# Antibody mutations against an AlpA family regulator

The target is an AlpA family transcriptional regulator from Paraburkholderia: MSASKQHKGLRVGCTAAKLGIGISSVWHRAKTEPDFPLPIKIGANTTIWIESELDEYIERQIAKTRGTAHAPISSKTGA

The starting antibody Fv, with heavy (H:) and light (L:) chains each numbered sequentially, is: VH: EVQLVESGGGLVQPGGSLRLSCAASGFPFSFYAIHWVRQAPGKGLEWVAATIPFFDTKTYADSVKGRFTISADTSKNTAYLQMNSLRAEDTAVYYCARGSSTHRNTLFYWGQGTLVTVSS VL: DIQMTQSPSSLSASVGDRVTITCRASQSIDSFLAWYQQKPGKAPKLLIYSASDLESGVPSRFSGSRSGTDFTLTISSLQPEDFATYYCQQSYGPPTFGQGTKVEIK

Co-folded model of the target and the binder:
Amino acid sequence: MSASKQHKGLRVGCTAAKLGIGISSVWHRAKTEPDFPLPIKIGANTTIWIESELDEYIERQIAKTRGTAHAPISSKTGA
Amino acid sequence: EVQLVESGGGLVQPGGSLRLSCAASGFPFSFYAIHWVRQAPGKGLEWVAATIPFFDTKTYADSVKGRFTISADTSKNTAYLQMNSLRAEDTAVYYCARGSSTHRNTLFYWGQGTLVTVSS
Amino acid sequence: DIQMTQSPSSLSASVGDRVTITCRASQSIDSFLAWYQQKPGKAPKLLIYSASDLESGVPSRFSGSRSGTDFTLTISSLQPEDFATYYCQQSYGPPTFGQGTKVEIK
């Protein structure tokens, strides 16, 4: 089965935990950084980030810091 | 389906004012960047302004800073471009366009455009 | 302000030709570069984003590449529906467009 990519939604608290930053920093980056993923509303007061988009963001930060185009994500060794 | 419909274009004299509207449907309005892009007759594309409605961000090209104001009304799913102190060089078709969640400054969807003519 | 210098300004080509359009950024923009196609009287249509990613529904004869601050759109075998004007646009900061390239039938 070619599994379509499942979209996992993270509220701001889980997003902050995933990125290792504070909740206020998640909102600040969403507002100001051109390549930080924008959230979506899925209900009147429910706002989520898509986990795969956050993973891609992390990949870009790794590449910038380590000077490689496509540094491996450490999800299987040091997530 | 994602739709963006511009309105409010027309003929206006130099120094005049005009307000453009971009009515959006088919997507959650609040968190997508909405852009205005213009094209003078026979010329290339020029970015004008952008907003992310939830954050009430407002960014402008230098050519319009101080004269144009972008805004949004999330209750109406509509973005606006208030254009003041209009000049002949503002004559163009004005497009509304939308980014994506991961590419806020890439224009995935475009409206049909509305013509603004600034002439004596 | 990030300037995008696009070349050529126009070209004439025949159906089946390989067409190459270039765009140069005045500073590093990573891969934050989009290509658009525009036909007379119509809004632009996104072809390629992130320098090389093909938008949904765009034929595979279109491709994009990057070398430093130089970006290339290639049409491997020109089709009748490809006669249009093409624009590059940097998406790294507040958008700016190249001047456009008109592809005309020979």

All structures and binding effects below are computed predictions, not measurements.

## Design 1

Q: Hypothetically, would H:F55R, H:S101T and L:Y92H leave the starting antibody, our first reference, a poorer or a better predicted binder?

A: Far poorer, by prediction. In the reference, H:F55 in CDR-H2 rests against target W27, A30 and K31. H:S101 in CDR-H3 hydrogen-bonds to target E53 and pairs backbones with L38, while L:Y92 in CDR-L3 only grazes P34. The variant has no reliable pose, and we cannot separate the three mutations.

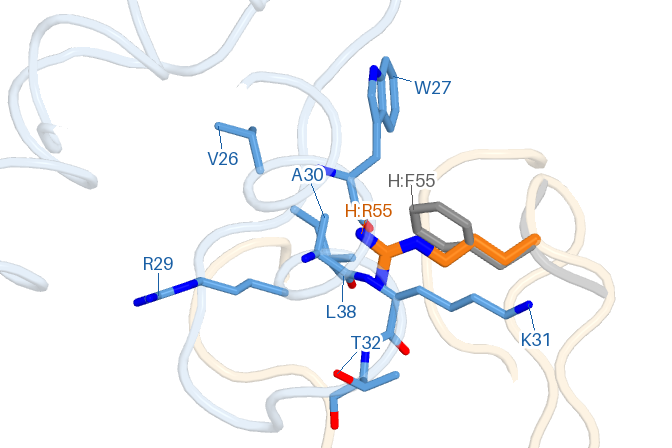
H:F55R is laid onto the reference pose near target W27, A30 and K31, with the old side chain gray, the new one orange and target residues blue. Dashes in these pictures mark polar contacts in a single prediction; some don't hold up in repeat predictions, and the text doesn't count them.

## Design 2

Q: Rate H:Y32R, H:F55V and H:S101L together as positive, negative or null for predicted affinity.

A: Strongly negative, most likely. H:Y32 in CDR-H1 has no steady contact to lose, but valine removes the ring at H:55 and leucine removes the hydroxyl at H:101. Either loss could matter; without a dependable pose, we cannot tell.

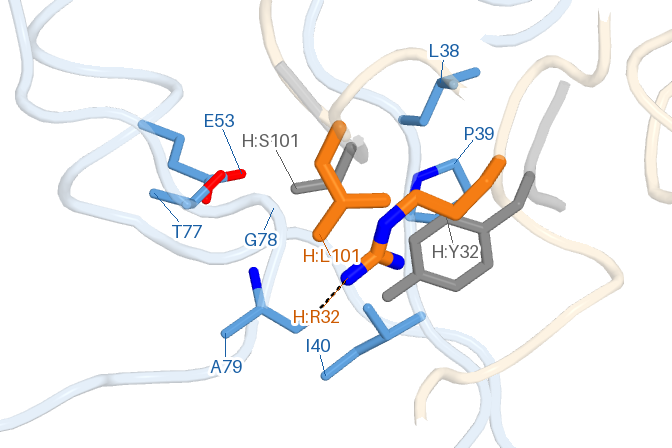
H:S101L and H:Y32R are shown with target L38, P39, I40 and E53.

## Design 3

Q: If we introduce H:F31K, H:Y32L and H:F55I, should we expect the binder to improve?

A: No, expect a large decline. H:F31 in CDR-H1 lies against target W27, P39 and T47, so it shares W27 with H:F55. Replacing both rings plausibly strips away much of the nonpolar contact, though the variant gives no credible pose to inspect.

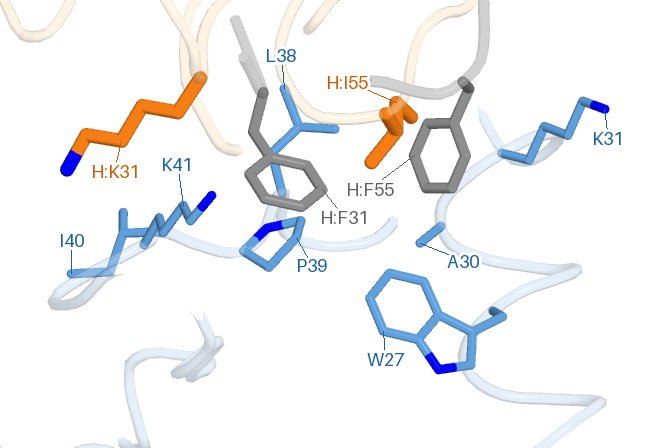
H:F31K and H:F55I are shown with target W27, A30, K31 and P39.

## Design 4

Q: Is the predicted effect of H:F55N on affinity positive, negative or null?

A: Strongly negative. This mutation alone is enough to lose a well-defined pose. A small polar amide is probably a poor substitute for a phenyl ring covering target W27, A30 and the aliphatic stem of K31.

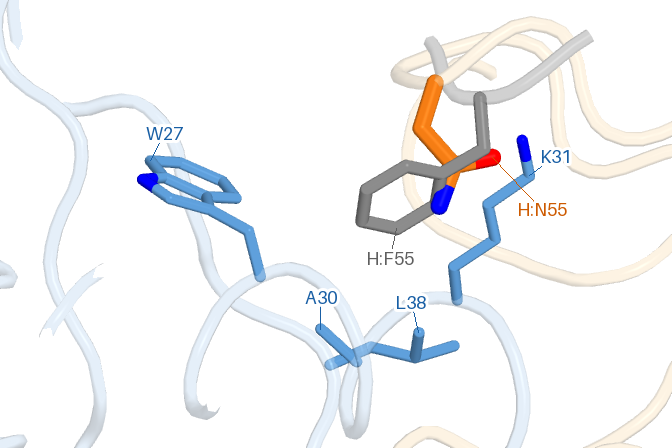
H:F55N is shown with target W27, A30, K31 and L38.

## Design 5

Q: Would a variant with H:P28Y, H:I52W and H:R104H be predicted to bind more weakly than the reference, or more strongly?

A: Much more weakly, most likely. H:Y28 in CDR-H1 and H:W52 in CDR-H2 turn glancing contacts into packing on target K41 and L38, respectively. In CDR-H3, H:R104 hydrogen-bonds to the target backbone at A30, E33 and F36; histidine keeps the last two and adds P34, but misses A30.

The pose also shifts, taking H:F55 off W27 and H:T57 off K31. The added contacts apparently do not repay these losses.

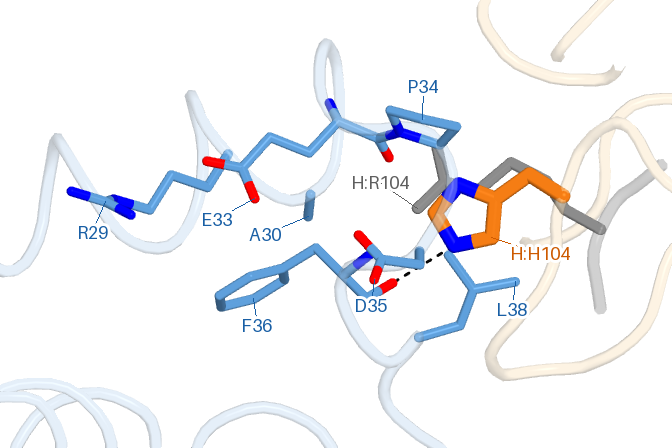
H:R104H is shown with target A30, E33, P34 and F36.

## Design 6

Q: Hypothetically, would H:F54W lower or raise the antibody's predicted affinity for the target?

A: Raise it, the prediction says. This CDR-H2 residue trades contact with target W27 for packing on K41, and H:I52 now settles against L38. The broad indole may suit the long hydrocarbon stem of lysine. We carry H:F54W forward in the new reference.

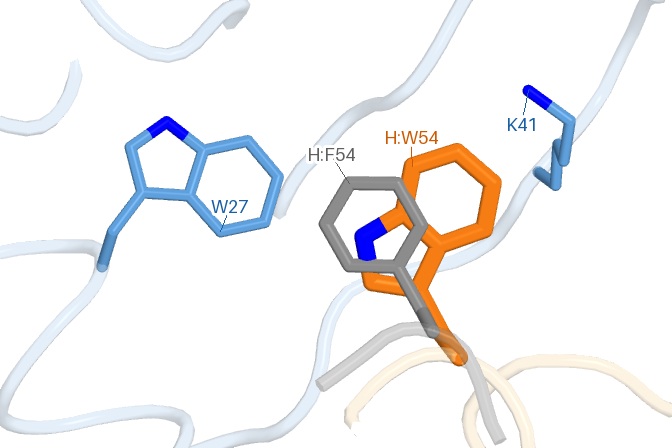
H:F54W is shown with target W27 and K41.

## Design 7

Q: Rate H:F31Y as positive, negative or null for predicted affinity.

A: Negative, most likely. H:F31 now contacts target W27, P39, K41 and T47. Tyrosine keeps K41, hydrogen-bonds to its backbone and adds I40, but gives up the other three as the pose shifts. In this background, the new bond seems not to cover the lost packing.

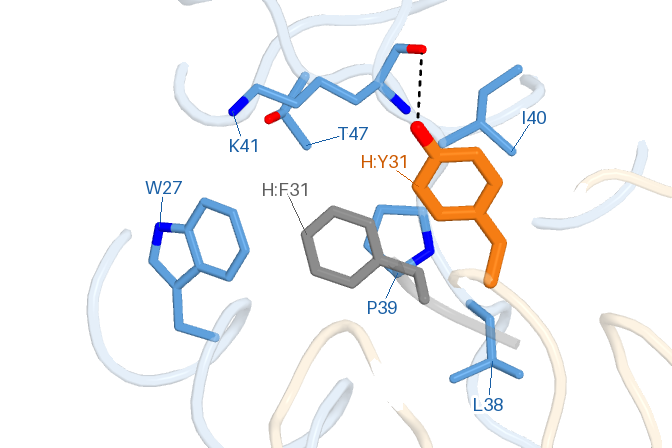
H:F31Y is shown with target W27, P39, I40, K41 and T47.

## Design 8

Q: If we introduce H:R104Y, should we expect the binder to improve?

A: No, expect a steep decline, with no trustworthy pose. Arginine offers several hydrogen-bond donors to the target backbone at A30, E33 and F36, where a helix ends, and lies along P34 and L38. A rigid ring with one hydroxyl probably cannot reproduce that arrangement.

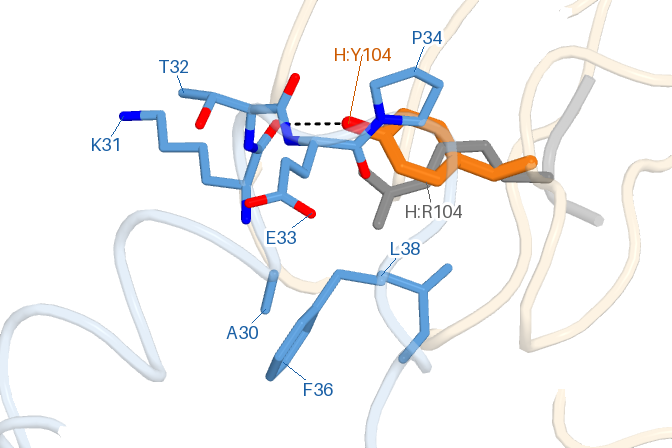
H:R104Y is shown with target A30, E33, P34, F36 and L38.

## Design 9

Q: Is the predicted effect of L:E55I on affinity positive, negative or null?

A: Null. Neither glutamate nor isoleucine at this CDR-L2 position makes steady contact with the target, which probably explains why removing a charge matters so little. We keep the reference.

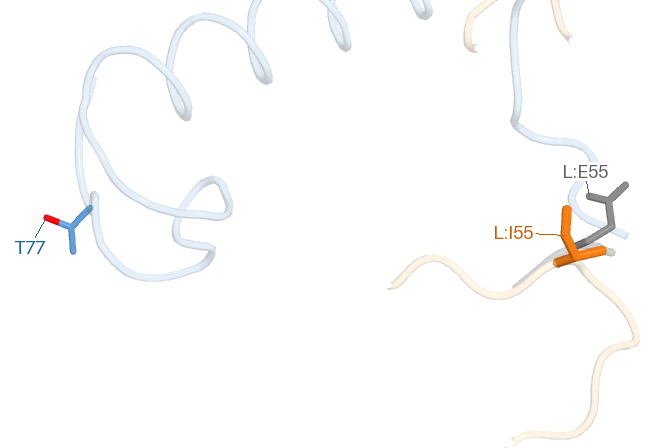
L:E55I is shown with target T77.

## Design 10

Q: Would the H:T102Q variant be predicted to bind more weakly than the reference, or more strongly?

A: Probably neither; the two are roughly equal. Glutamine keeps this CDR-H3 residue's packing on target E53 and adds a hydrogen bond to E56. Such a bond may only just repay the cost of displacing water and ordering a flexible side chain. Threonine stays.

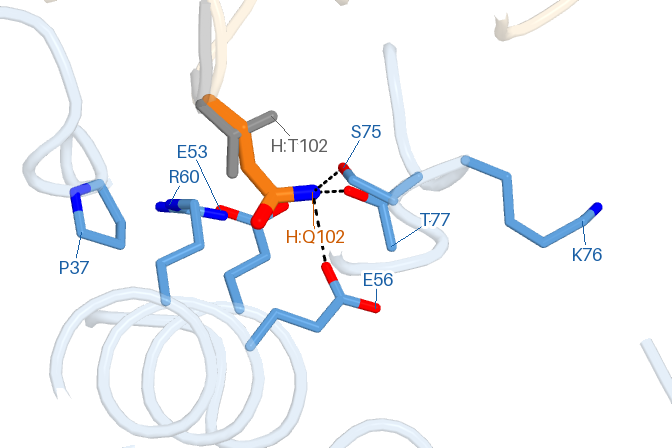
H:T102Q is shown with target P37, E53 and E56.

## Design 11

Q: Hypothetically, would H:W54F, H:T57S and H:H103G give us a poorer or a better predicted binder?

A: A far poorer one, as modelled. H:54 returns from target K41 to W27, serine at H:57 in CDR-H2 loses threonine's contact with K31, and glycine at H:103 merely brushes P34. The pose moves, and H:F31 leaves W27 and T47. Undoing the tryptophan probably contributes, and glycine may loosen CDR-H3, but their shares are unknown.

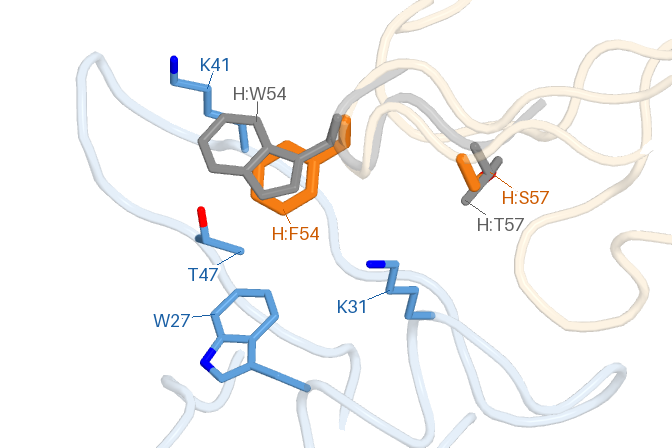
H:W54F and H:T57S are shown with target W27, K31, K41 and T47.

## Design 12

Q: Rate H:S101M as positive, negative or null for predicted affinity.

A: Strongly negative, most likely. Methionine keeps the backbone pairing with target L38 and adds packing on L38, P39 and I40, but loses serine's hydrogen bond to E53. The pose shifts, separating H:F31 from K41 and H:I52 from L38. We can infer that nonpolar bulk is not enough beside that carboxylate.

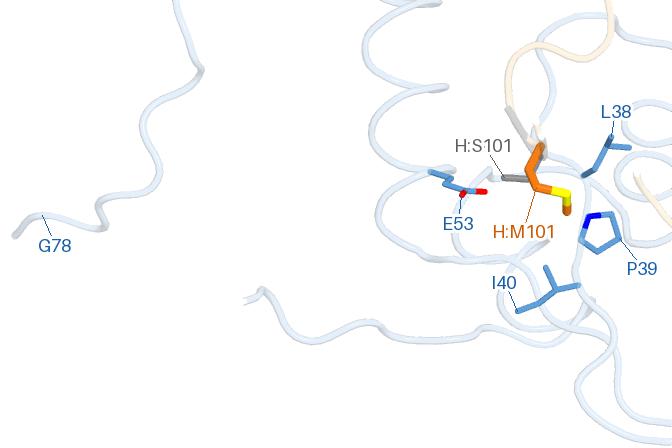
H:S101M is shown with target L38, P39, I40 and E53.

## Design 13

Q: If we introduce H:F55Y, H:S101T and L:F32Y, should we expect the binder to improve?

A: No, expect a large decline. These mutations add only two hydroxyls and a methyl, yet no convincing pose remains. All three touch contact sites, including L:F32 in CDR-L1, which lies against target D35. The fit may be tight at any of them.

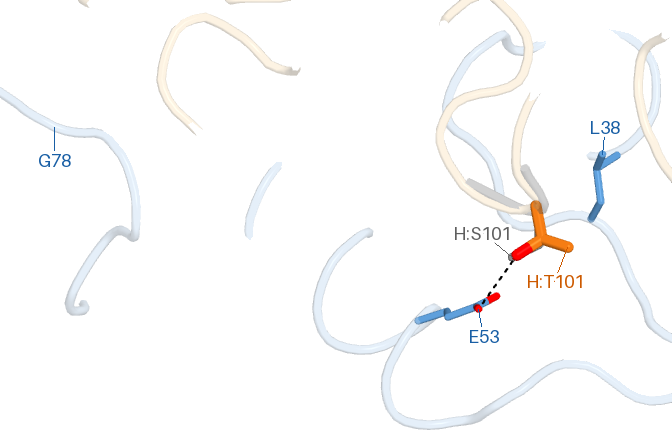
H:S101T is shown with target L38, E53 and G78.

## Design 14

Q: Is the predicted effect of H:F31Y, H:S101R and L:Y92K on affinity positive, negative or null?

A: Positive. H:R101 keeps the backbone pairing with target L38, adds another hydrogen bond to that backbone, packs along L38, I40 and E53, and forms a salt bridge with E53. H:Y31 again contacts I40 and bonds to the K41 backbone, while L:K92, like the tyrosine before it, only grazes P34. H:W54 gains P39, and H:F55 gains L38 and P39.

Since H:F31Y alone is unfavorable, arginine is a plausible driver: it offers packing, as methionine does, while also satisfying E53. No design isolates it, however, and all three mutations enter the new reference.

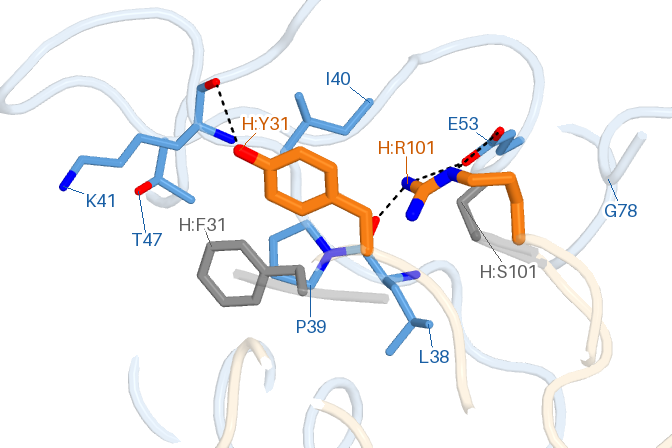
H:S101R and H:F31Y are shown with target L38, I40, K41 and E53.

## Design 15

Q: Would a variant with H:Y31R, H:F55Y and H:R101K be predicted to bind more weakly than the reference, or more strongly?

A: Much more weakly, most likely, and its pose is unresolved. H:31 loses the ring against target I40 and K41, H:55 brings a hydroxyl to a largely nonpolar patch, and H:101 keeps its charge but loses the guanidinium that engages E53. Any of these could be responsible.

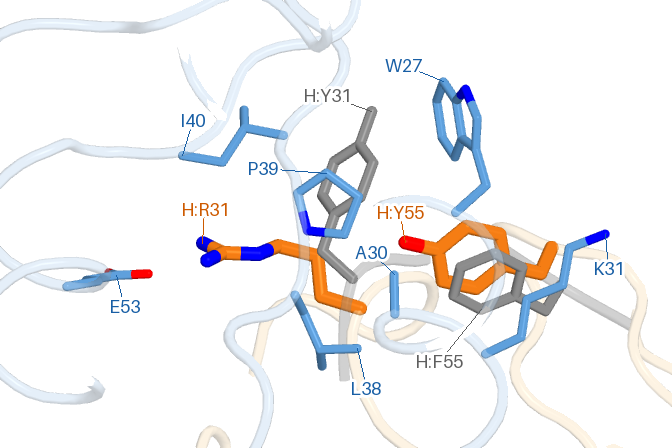
H:F55Y and H:Y31R are shown with target W27, A30, K31, P39 and I40.

## Design 16

Q: Hypothetically, would H:R104S weaken or strengthen the antibody's modelled hold on the target?

A: Weaken it, by prediction. Serine retains only the backbone-to-backbone bond with target P34. Arginine's bonds to the backbone of A30, K31, E33 and F36 disappear, along with its packing, and H:F55 loses L38. Serine is evidently too short, and new contacts from H:N105 to P34 and H:Y109 to A79 do not appear to compensate.

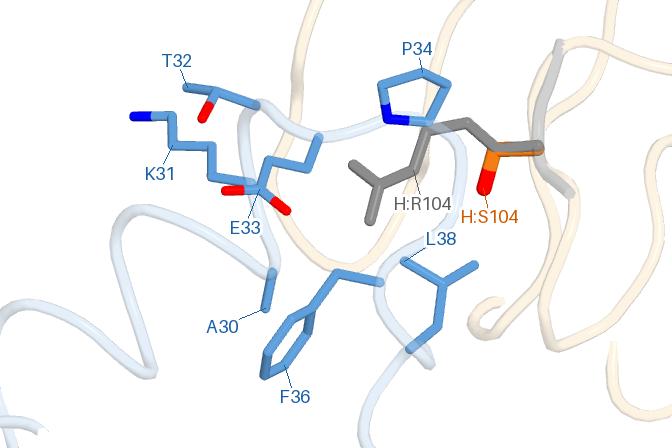
H:R104S is shown with target A30, K31, E33, P34 and F36.

## Design 17

Q: Rate H:P28D as positive, negative or null for predicted affinity.

A: Positive, most likely. Neither proline nor aspartate makes steady target contact here, although H:W54 gains packing on I40. The contacts do not really explain the result; an indirect effect on CDR-H1 shape or charge is possible. This becomes the reference.

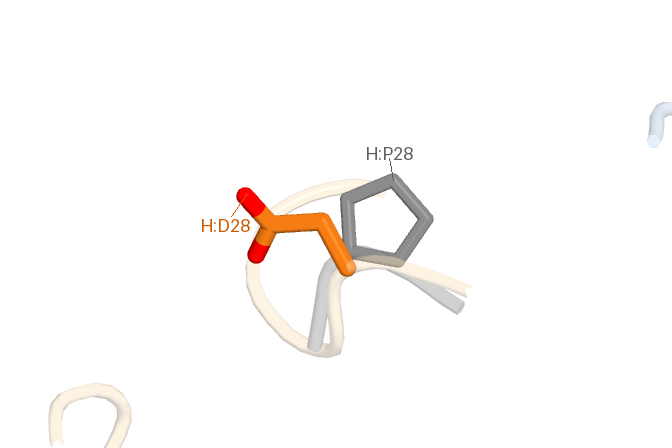
H:P28D is shown with no target residue close enough to draw.

## What the target wants

Design 17 is the best overall, with a confidently modelled interface and far better predicted binding than the start. It carries H:P28D, H:F31Y, H:F54W, H:S101R and L:Y92K.

Its sequence is: VH: EVQLVESGGGLVQPGGSLRLSCAASGFDFSYYAIHWVRQAPGKGLEWVAATIPWFDTKTYADSVKGRFTISADTSKNTAYLQMNSLRAEDTAVYYCARGSRTHRNTLFYWGQGTLVTVSS VL: DIQMTQSPSSLSASVGDRVTITCRASQSIDSFLAWYQQKPGKAPKLLIYSASDLESGVPSRFSGSRSGTDFTLTISSLQPEDFATYYCQQSKGPPTFGQGTKVEIK

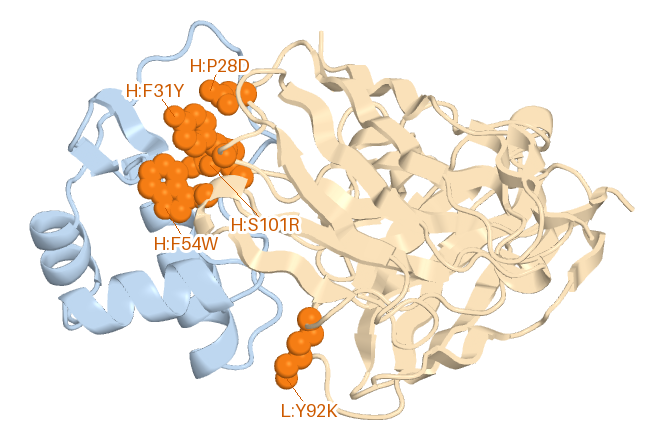
The final complex shows the target in pale blue and the binder in pale orange, with side chains that differ from the start as orange spheres.

The predictions favor aromatic coverage of the target's W27–K31 helix and L38–K41 stretch. That means phenylalanine at H:55, where every design with a replacement loses its pose, and tryptophan at H:54, against P39, I40, K41 and T47. H:I52 and H:T57 add packing on L38 and K31. Tyrosine at H:31 is supported only in company with H:R101 and L:K92.

In CDR-H3, they favor two arginines: H:R104 to donate hydrogen bonds to the target backbone between A30 and F36, and H:R101 to lie along L38 and I40 while pairing with E53. Aspartate is favored at H:28, for unclear reasons. The light chain adds L:F32 on target P34 and D35, a salt bridge from L:D30 to K64, and a bond from L:Y49 to the S75 backbone, though none is tested alone.

The predictions argue against replacing H:F55 or H:R104, against purely nonpolar bulk at H:101, and against buying new contacts at the cost of displacing established ones.